# Editing a minibinder against an Anaerofustis helix-turn-helix protein

The target is a DNA-binding helix-turn-helix protein from Anaerofustis stercorihominis.

Target sequence: MHAIYKSDTSLISAITKRIIRISEERKISIHSLAESSGIPPTTVYSLFDGKSQNPGIGVIYSLSRALDMKMDEFFSCDEMEELYKSELK

Starting binder: MREEVYEFFEKIYLTLIEEYDGNPEEKEELLEYRDKLKARYRGKSPDEIEEIREMAKEMFDKIDEIFENQ

Predicted complex (target, then binder):
């Protein structure tokens, strides 16, 4: 058995918060980001609707490349630190 | 930021791979890479903090490497 984020939304919530903050800082829309990444806007919007399963690695990679970020840079952020702290019970 | 975050980032890494439905050889390669890193991590003393942090970075760099070569 290995540790993963199963049937919960904590990881996707942290990822979407990061995307929102970057989009606000750069003044780009989520639709524009989806188009830059080559991901259908409906797929990207589904990350935010609270019903999404954890995103696949390919979706996150494409978004990080559209943002000109390496995967390490994308996940080195306050939103992931908040997730980490929430699990320290 | 805590210096020993390897296991946290490993959890993220494995979660993203679990949801990957693309090329099964790429998924296997990512899992084998994690196995190699985990063996190195288990061999590190707590004093080797910088090497442990770099191993977390190496996991995510492997993702970039595999997808960059597609």
């Amino acid at each position: 058995m290995h540790a993963i984020y199963k049937s919960d939304t904590s990881l996707i919530s942290a990822i979407t918060k990061r995307i929102i903050r970057i989009s606000e800082e750069r003044k780009i829309s989520i639709h524009s980001l989806a188009e830059s990444s080559g991901i259908p806007p409906t797929t990207v919007y589904s990350l935010f609707d609270g019903k999404s399963q954890n995103p696949g690695i390919g979706v996150i990679y494409s978004l990080s490349r559209a943002l000109d970020m390496k995967m390490d840079e994308f996940f080195s952020c306050d939103e992931m630190e908040e997730l980490y702290k929430s699990e320290l019970k | 930021m805590r210096e020993e975050v390897y296991e946290f980032f490993e959890k993220i890494y494995l979660t993203l791979i679990e949801e990957y439905d693309g090329n099964p050889e790429e998924k296997e390669e990512l899992l084998e890479y994690r196995d190699k890193l985990k063996a190195r991590y288990r061999g590190k003393s707590p004093d080797e903090i910088e090497e442990i942090r770099e191993m977390a970075k190496e996991m995510f760099d492997k993702i970039d490497e595999i997808f960059e070569n597609q």

Every structure and outcome here is a computed prediction, and none has been measured.

## Mutant 1: M1F, F8I, F67E

Q: With the starting binder as the template, what do M1F, F8I and F67E do?

A: The mutant scores far below the template and cannot be placed reliably. In the template, F8 on helix 1 meets target M80, L83 and Y84, while F67 on helix 3 covers target I57, G58 and Y61. A charge on that largely nonpolar patch is probably costly. Binder M1 makes no lasting contact.

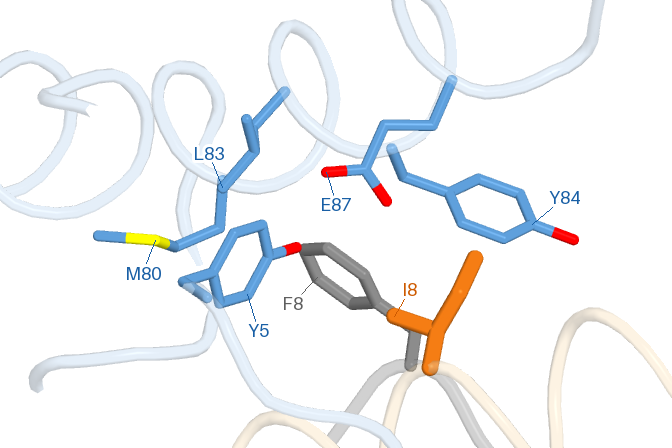
F8I laid onto the template's pose near target M80, L83 and Y84, with the old side chain gray, the new one orange and target residues blue. The close-ups each come from a single predicted structure, whose polar contacts are dashed; only those that persist from model to model count as bonds in the text.

## Mutant 2: K11I, L30A, D64A

Q: How do K11I, L30A and D64A fare?

A: Predicted binding is far weaker, with no dependable pose. The edits remove K11's salt bridge to target E87 and D64's hydrogen bond to the backbone of target M71, neither of which a hydrocarbon side chain can supply. L30 only grazes target I57 in the template.

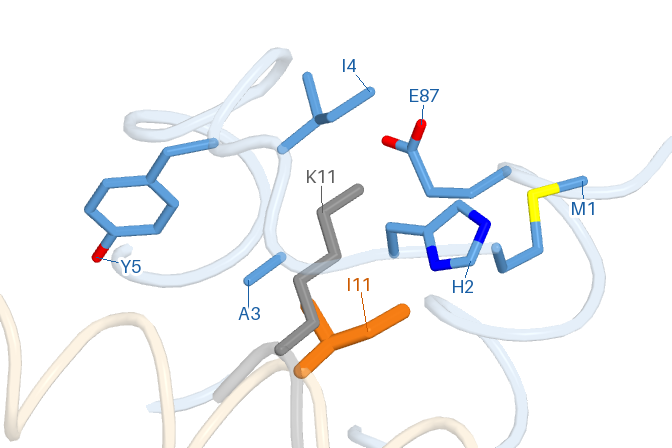
K11I beside target A3, I4, Y5 and E87.

## Mutant 3: F8T, E19R, F67L

Q: What follows from F8T, E19R and F67L?

A: The modelled interaction gets much weaker, and the placement is uncertain. Two interface rings disappear, and the charge reverses at binder position 19, next to target N54. Any of these could contribute.

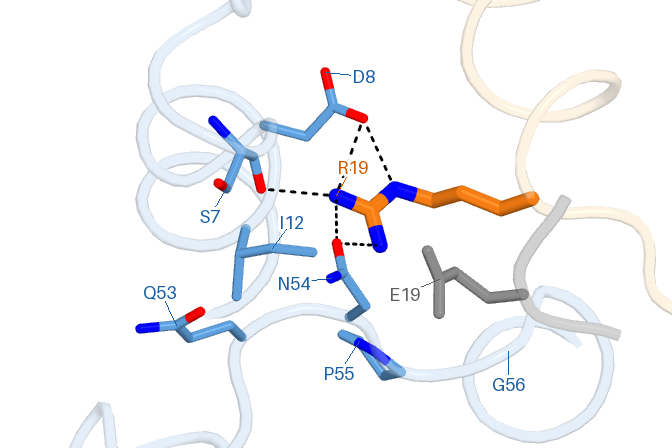
E19R near target Q53, N54 and P55.

## Mutant 4: F8V, K57M, F67L

Q: Where do F8V, K57M and F67L leave the design?

A: It scores far below the template. V8 touches target Y84 and E87 but loses M80 and L83, L67 loses target G58, and M57 gives up target D72. The smaller side chains at 8 and 67 seem to cover their patches less fully.

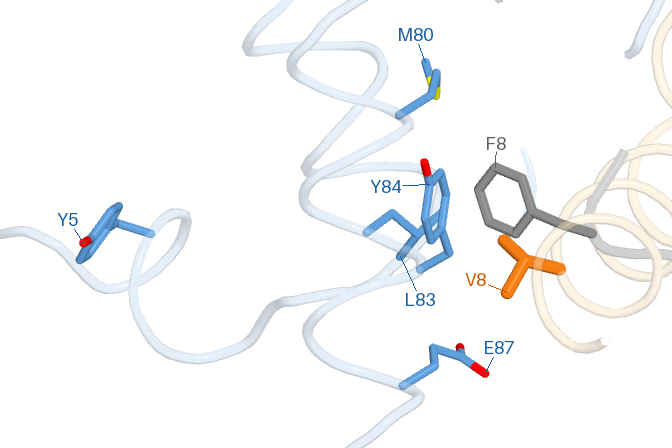
F8V among target M80, L83, Y84 and E87.

## Mutant 5: R2V, F8M, K57Q

Q: What about R2V, F8M and K57Q?

A: This mutant is predicted to bind more weakly. Q57 gains a hydrogen bond to target D72, but V2 leaves target Y84, which is now M8's only partner. The bonds from binder K11 to target E87 and from binder T15 to target Y5 also vanish, so the losses apparently outweigh the gain.

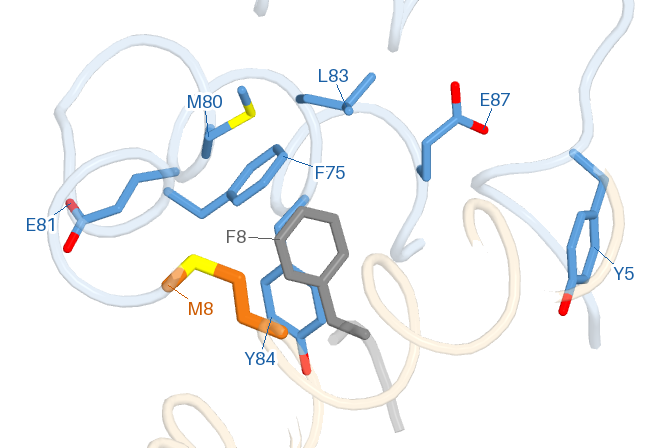
F8M near target M80, L83 and Y84.

## Mutant 6: F9M, T15F, E19Y

Q: Which way do F9M, T15F and E19Y move the prediction?

A: The modelled interaction gets weaker. M9 loses target F75. F15 rests against target D8 and L11 but lacks the hydroxyl to bond with Y5's backbone, while Y19 stays on target N54. The binder shifts, and its K11 salt bridge breaks.

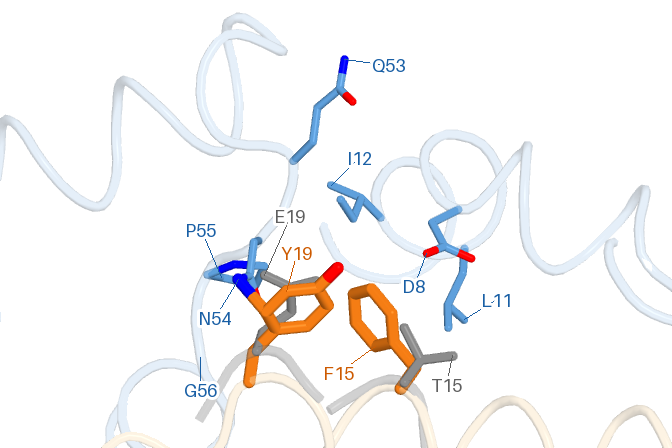
T15F and E19Y beside target D8, L11 and N54.

## Mutant 7: F8W, F9Y, K11R

Q: How do F8W, F9Y and K11R compare with the template?

A: The mutant scores below it. W8 moves to target E87 and L88, and Y9 leaves target F75. R11 keeps the salt bridge but loses target A3, I4 and Y5. A new salt bridge from binder R53 to target E81 does not appear to compensate.

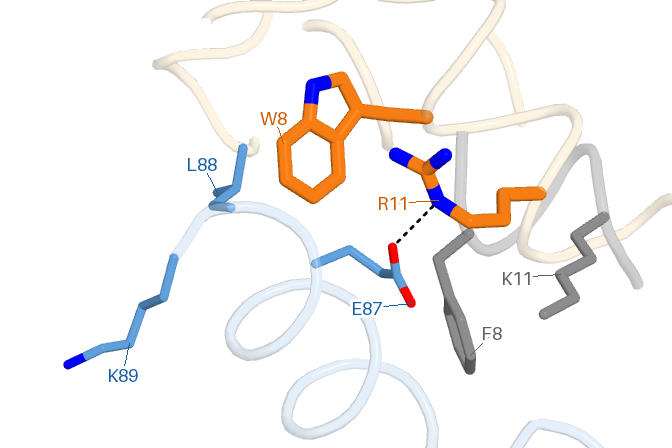
F8W and K11R near target E87 and L88, with the old binder laid onto the new pose.

## Mutant 8: F8I, E19K, F67H

Q: What would you expect from F8I, E19K and F67H?

A: Much weaker binding is predicted, without a trustworthy pose. Histidine keeps a ring at binder position 67 but may be too polar for target I57 and Y61. Its effect cannot be separated from the other edits.

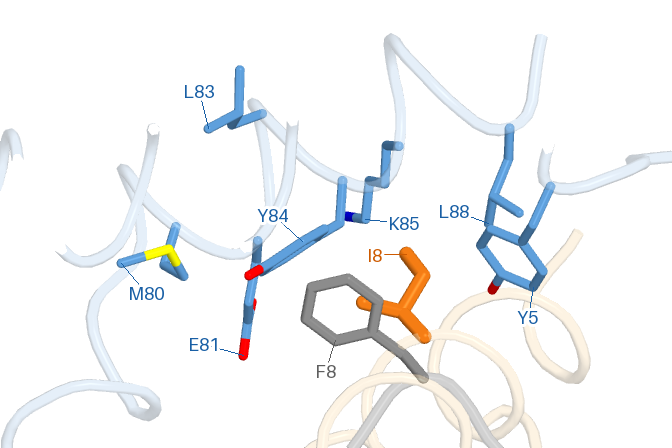
F8I beside target M80, L83 and Y84.

## Mutant 9: K11F, Y20F, D64E

Q: What happens with K11F, Y20F and D64E?

A: The modelled interaction gets stronger, and this mutant becomes the template. The binder shifts. Its loop residue 20, previously touching only target I57, now nestles among target L11, I12, I15, P55, G56, I57 and I60. Shedding the hydroxyl plausibly lets the ring enter this nonpolar pocket.

F11 trades the target's N-terminal residues and the salt bridge for packing against target L83, Y84 and E87. The longer E64 keeps the backbone bond to target M71 and adds a salt bridge to target K70. No edit can take the credit alone.

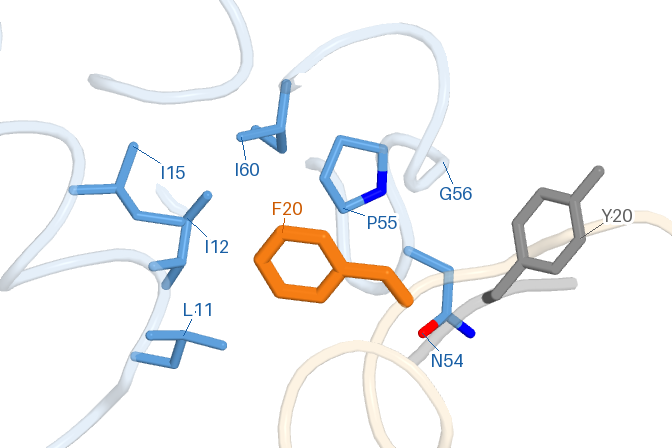
Y20F among target L11, I12, I15 and I60, with the old binder laid onto the new pose.

## Mutant 10: D21E, E64A, E68L

Q: How does this template respond to D21E, E64A and E68L?

A: The mutant scores far below it. A64 loses target K70 and M71, and L68 cannot keep the hydrogen bond to target Y61. E21 meets target N54, but the pose shifts and binder F20 slips off target L11, I12 and I15. The lost polar links may help position the binder.

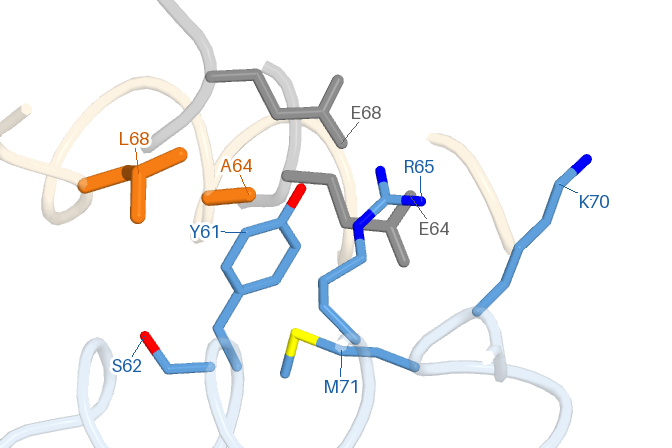
E64A and E68L near target Y61, K70 and M71.

## Mutant 11: F60W, F67I, E68Y

Q: What is the effect of F60W, F67I and E68Y?

A: Predicted binding weakens sharply, and no clear pose emerges. The template's F60 sits against target M71, D72 and F75, where tryptophan may be too bulky. The other edits both alter the face presented to target Y61.

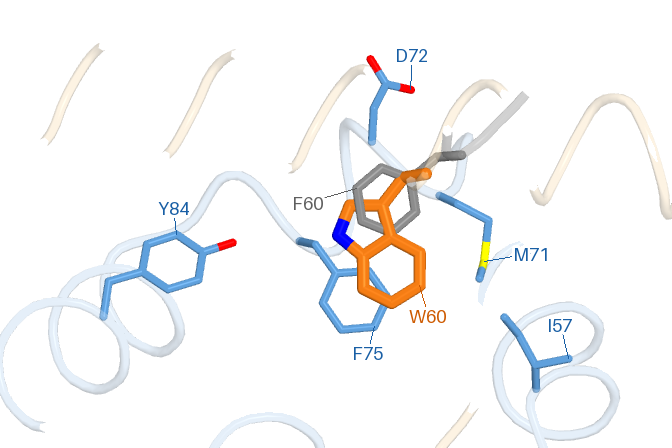
F60W beside target M71, D72 and F75.

## Mutant 12: F8Y, T15F, K57Y

Q: And F8Y, T15F and K57Y?

A: The modelled interaction gets far weaker, leaving the pose unresolved. In the template, these positions touch target Y84, L11 and D72, respectively. Added bulk might crowd the interface, but there are no reliable contacts to confirm it.

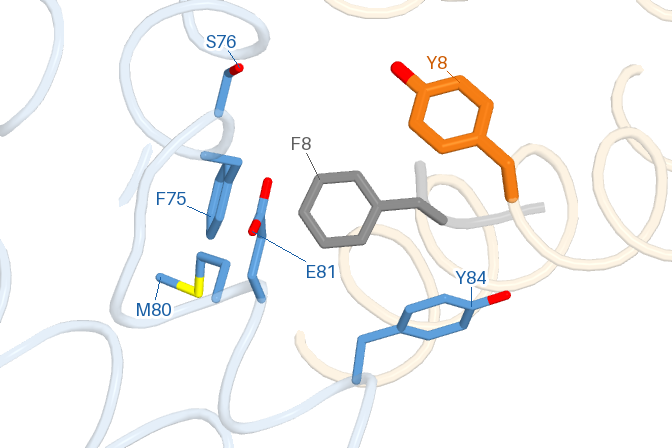
F8Y laid onto the template's pose near target M80, E81 and Y84.

## Mutant 13: R2K, F8T, T15K

Q: Where do R2K, F8T and T15K take the design?

A: It is predicted to bind more tightly, and all three edits enter the template. K15 keeps target L11 and reaches E87, where its positive charge may help. T8 retains only target Y84, and position 2 stays off the interface. Binder D21 gains a backbone hydrogen bond with target I57. F8T also appears in mutant 3, so an edit cannot be judged apart from its companions.

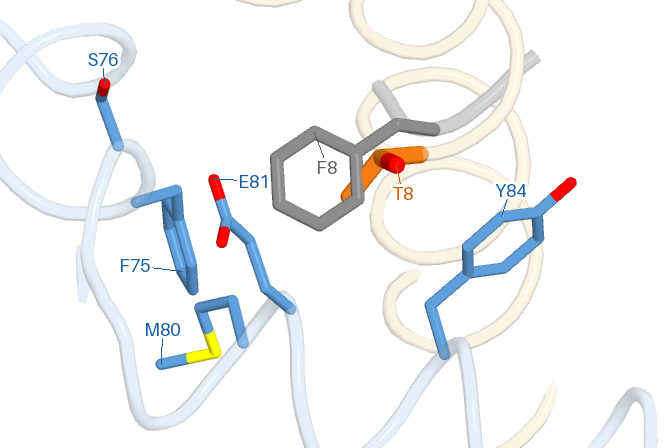
F8T near target M80, E81 and Y84.

## Mutant 14: F9W, E19T, L31E

Q: What comes of F9W, E19T and L31E?

A: The mutant scores far below the template. W9 keeps target D72 but loses S76, T19 loses the backbone hydrogen bond to target N54, and binder I12 and F20 both leave target L11. Position 31 on helix 2 has no regular target partner, so any effect there is probably indirect.

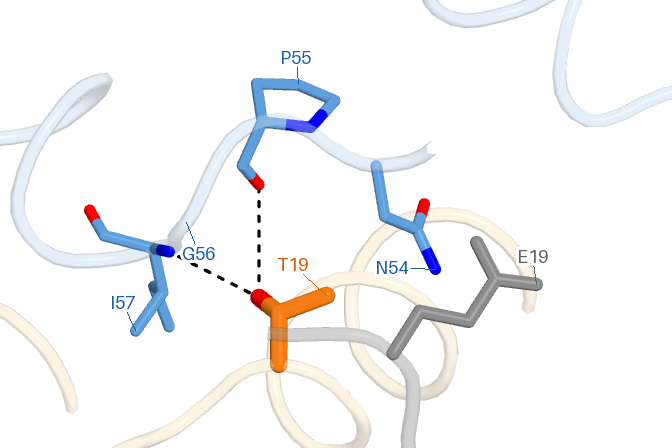
E19T near target N54 and P55, with the old binder laid onto the new pose.

## Mutant 15: L30F, F60L, F67L

Q: How do L30F, F60L and F67L turn out?

A: Binding is predicted to be far weaker, with an uncertain placement. Leucine is nonpolar but may not replace the broad rings lying against target F75 and Y61. The larger F30, at the interface's edge, could also disturb the binder's own packing.

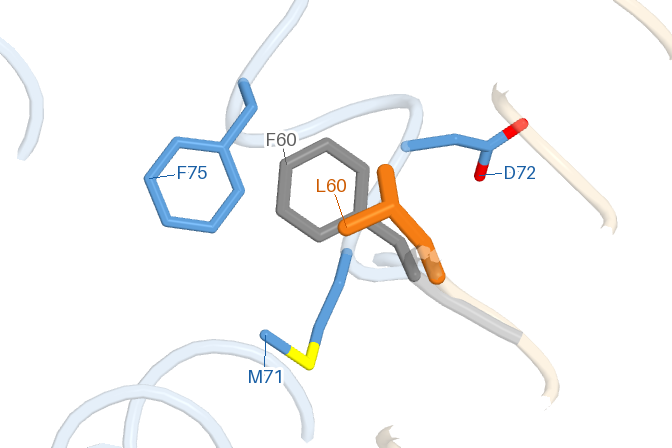
F60L beside target M71, D72 and F75.

## Mutant 16: F60I, E64M, F67W

Q: What if the edits are F60I, E64M and F67W?

A: The modelled interaction gets much weaker and yields no reliable pose. Methionine cannot reproduce E64's polar links to target K70 and M71, and both flanking phenylalanine sites on helix 3 change shape at once.

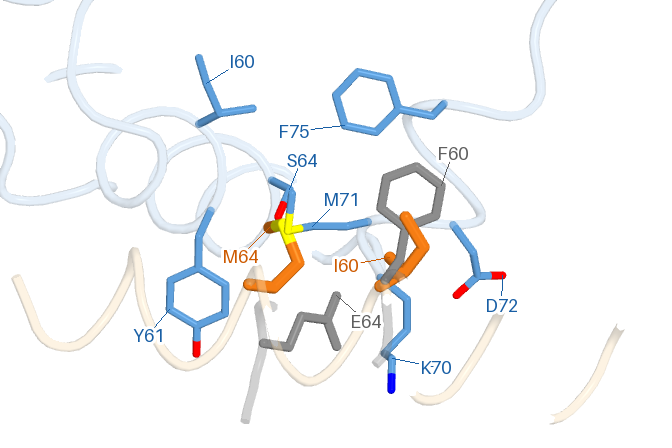
E64M and F60I laid onto the template's pose near target Y61, K70, M71 and F75.

## Mutant 17: F11Y, F20H, E68I

Q: What do F11Y, F20H and E68I change?

A: The mutant scores far below the template. Y11 keeps the same partners and I68 meets target I57 and Y61, but in the shifted pose H20 leaves the pocket and touches only target I57. Tyrosine behaves likewise in the starting binder, suggesting that this pocket disfavors polar rings.

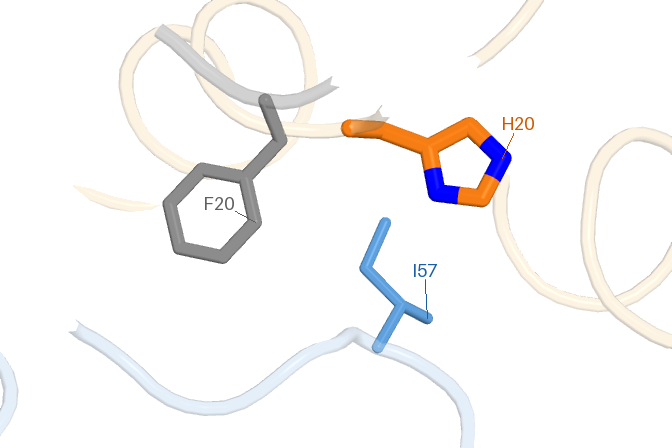
F20H beside target I57, with the old binder laid onto the new pose.

## Mutant 18: E7A, K27A, K57R

Q: What is the prediction for E7A, K27A and K57R?

A: The mutant is predicted to bind far more weakly. Yet R57 gains a salt bridge to target D72, A7 meets target Y84, and position 27 stays off the interface. Elsewhere, binder F9, I12 and F20 lose target D72, L11 and N54, respectively. Contacts at the edited sites do not explain the drop.

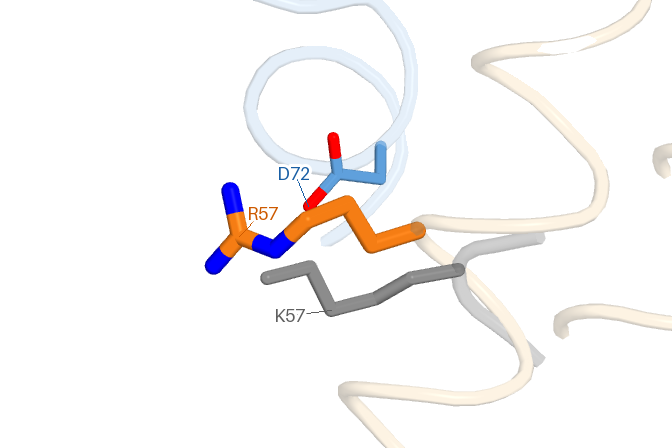
K57R beside target D72.

## What this target wants

The best design is mutant 13, which scores far above the starting binder and carries R2K, F8T, K11F, T15K, Y20F and D64E.

Final binder: MKEEVYETFEFIYLKLIEEFDGNPEEKEELLEYRDKLKARYRGKSPDEIEEIREMAKEMFDKIEEIFENQ

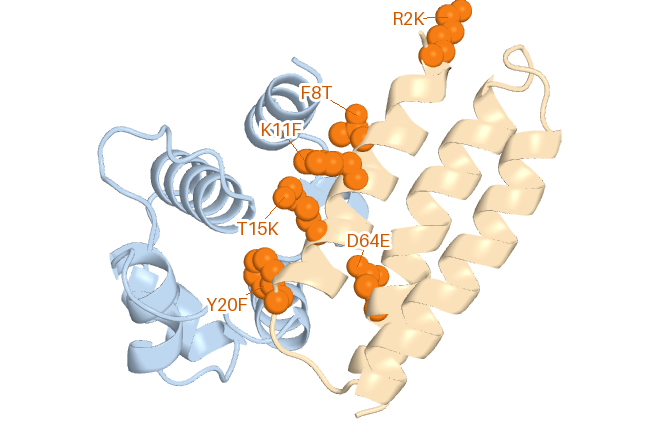
The final complex, with the target pale blue, the binder pale orange and side chains that differ from the start as orange spheres.

Because the edits come in groups, the preference at each position is an inference. The predictions favor a nonpolar ring at binder position 20, in the pocket of target L11, I12, I15 and I60, with backbone hydrogen bonds from positions 19 and 21 alongside. On helix 1, they favor F11 against target L83 and Y84, nonpolar I12 and L16 against target L11 and F75, and K15 near target E87. In that setting, position 8 needs no ring.

On helix 3, they favor F60 against target M71 and F75, F67 against target I57, G58 and Y61, and between them E64, bonding to target K70 and the M71 backbone. They argue against a polar ring at 20, removing the acid at 64, or replacing either phenylalanine at 60 or 67. They also give no support to gaining a polar link to target D72 at the expense of packing elsewhere.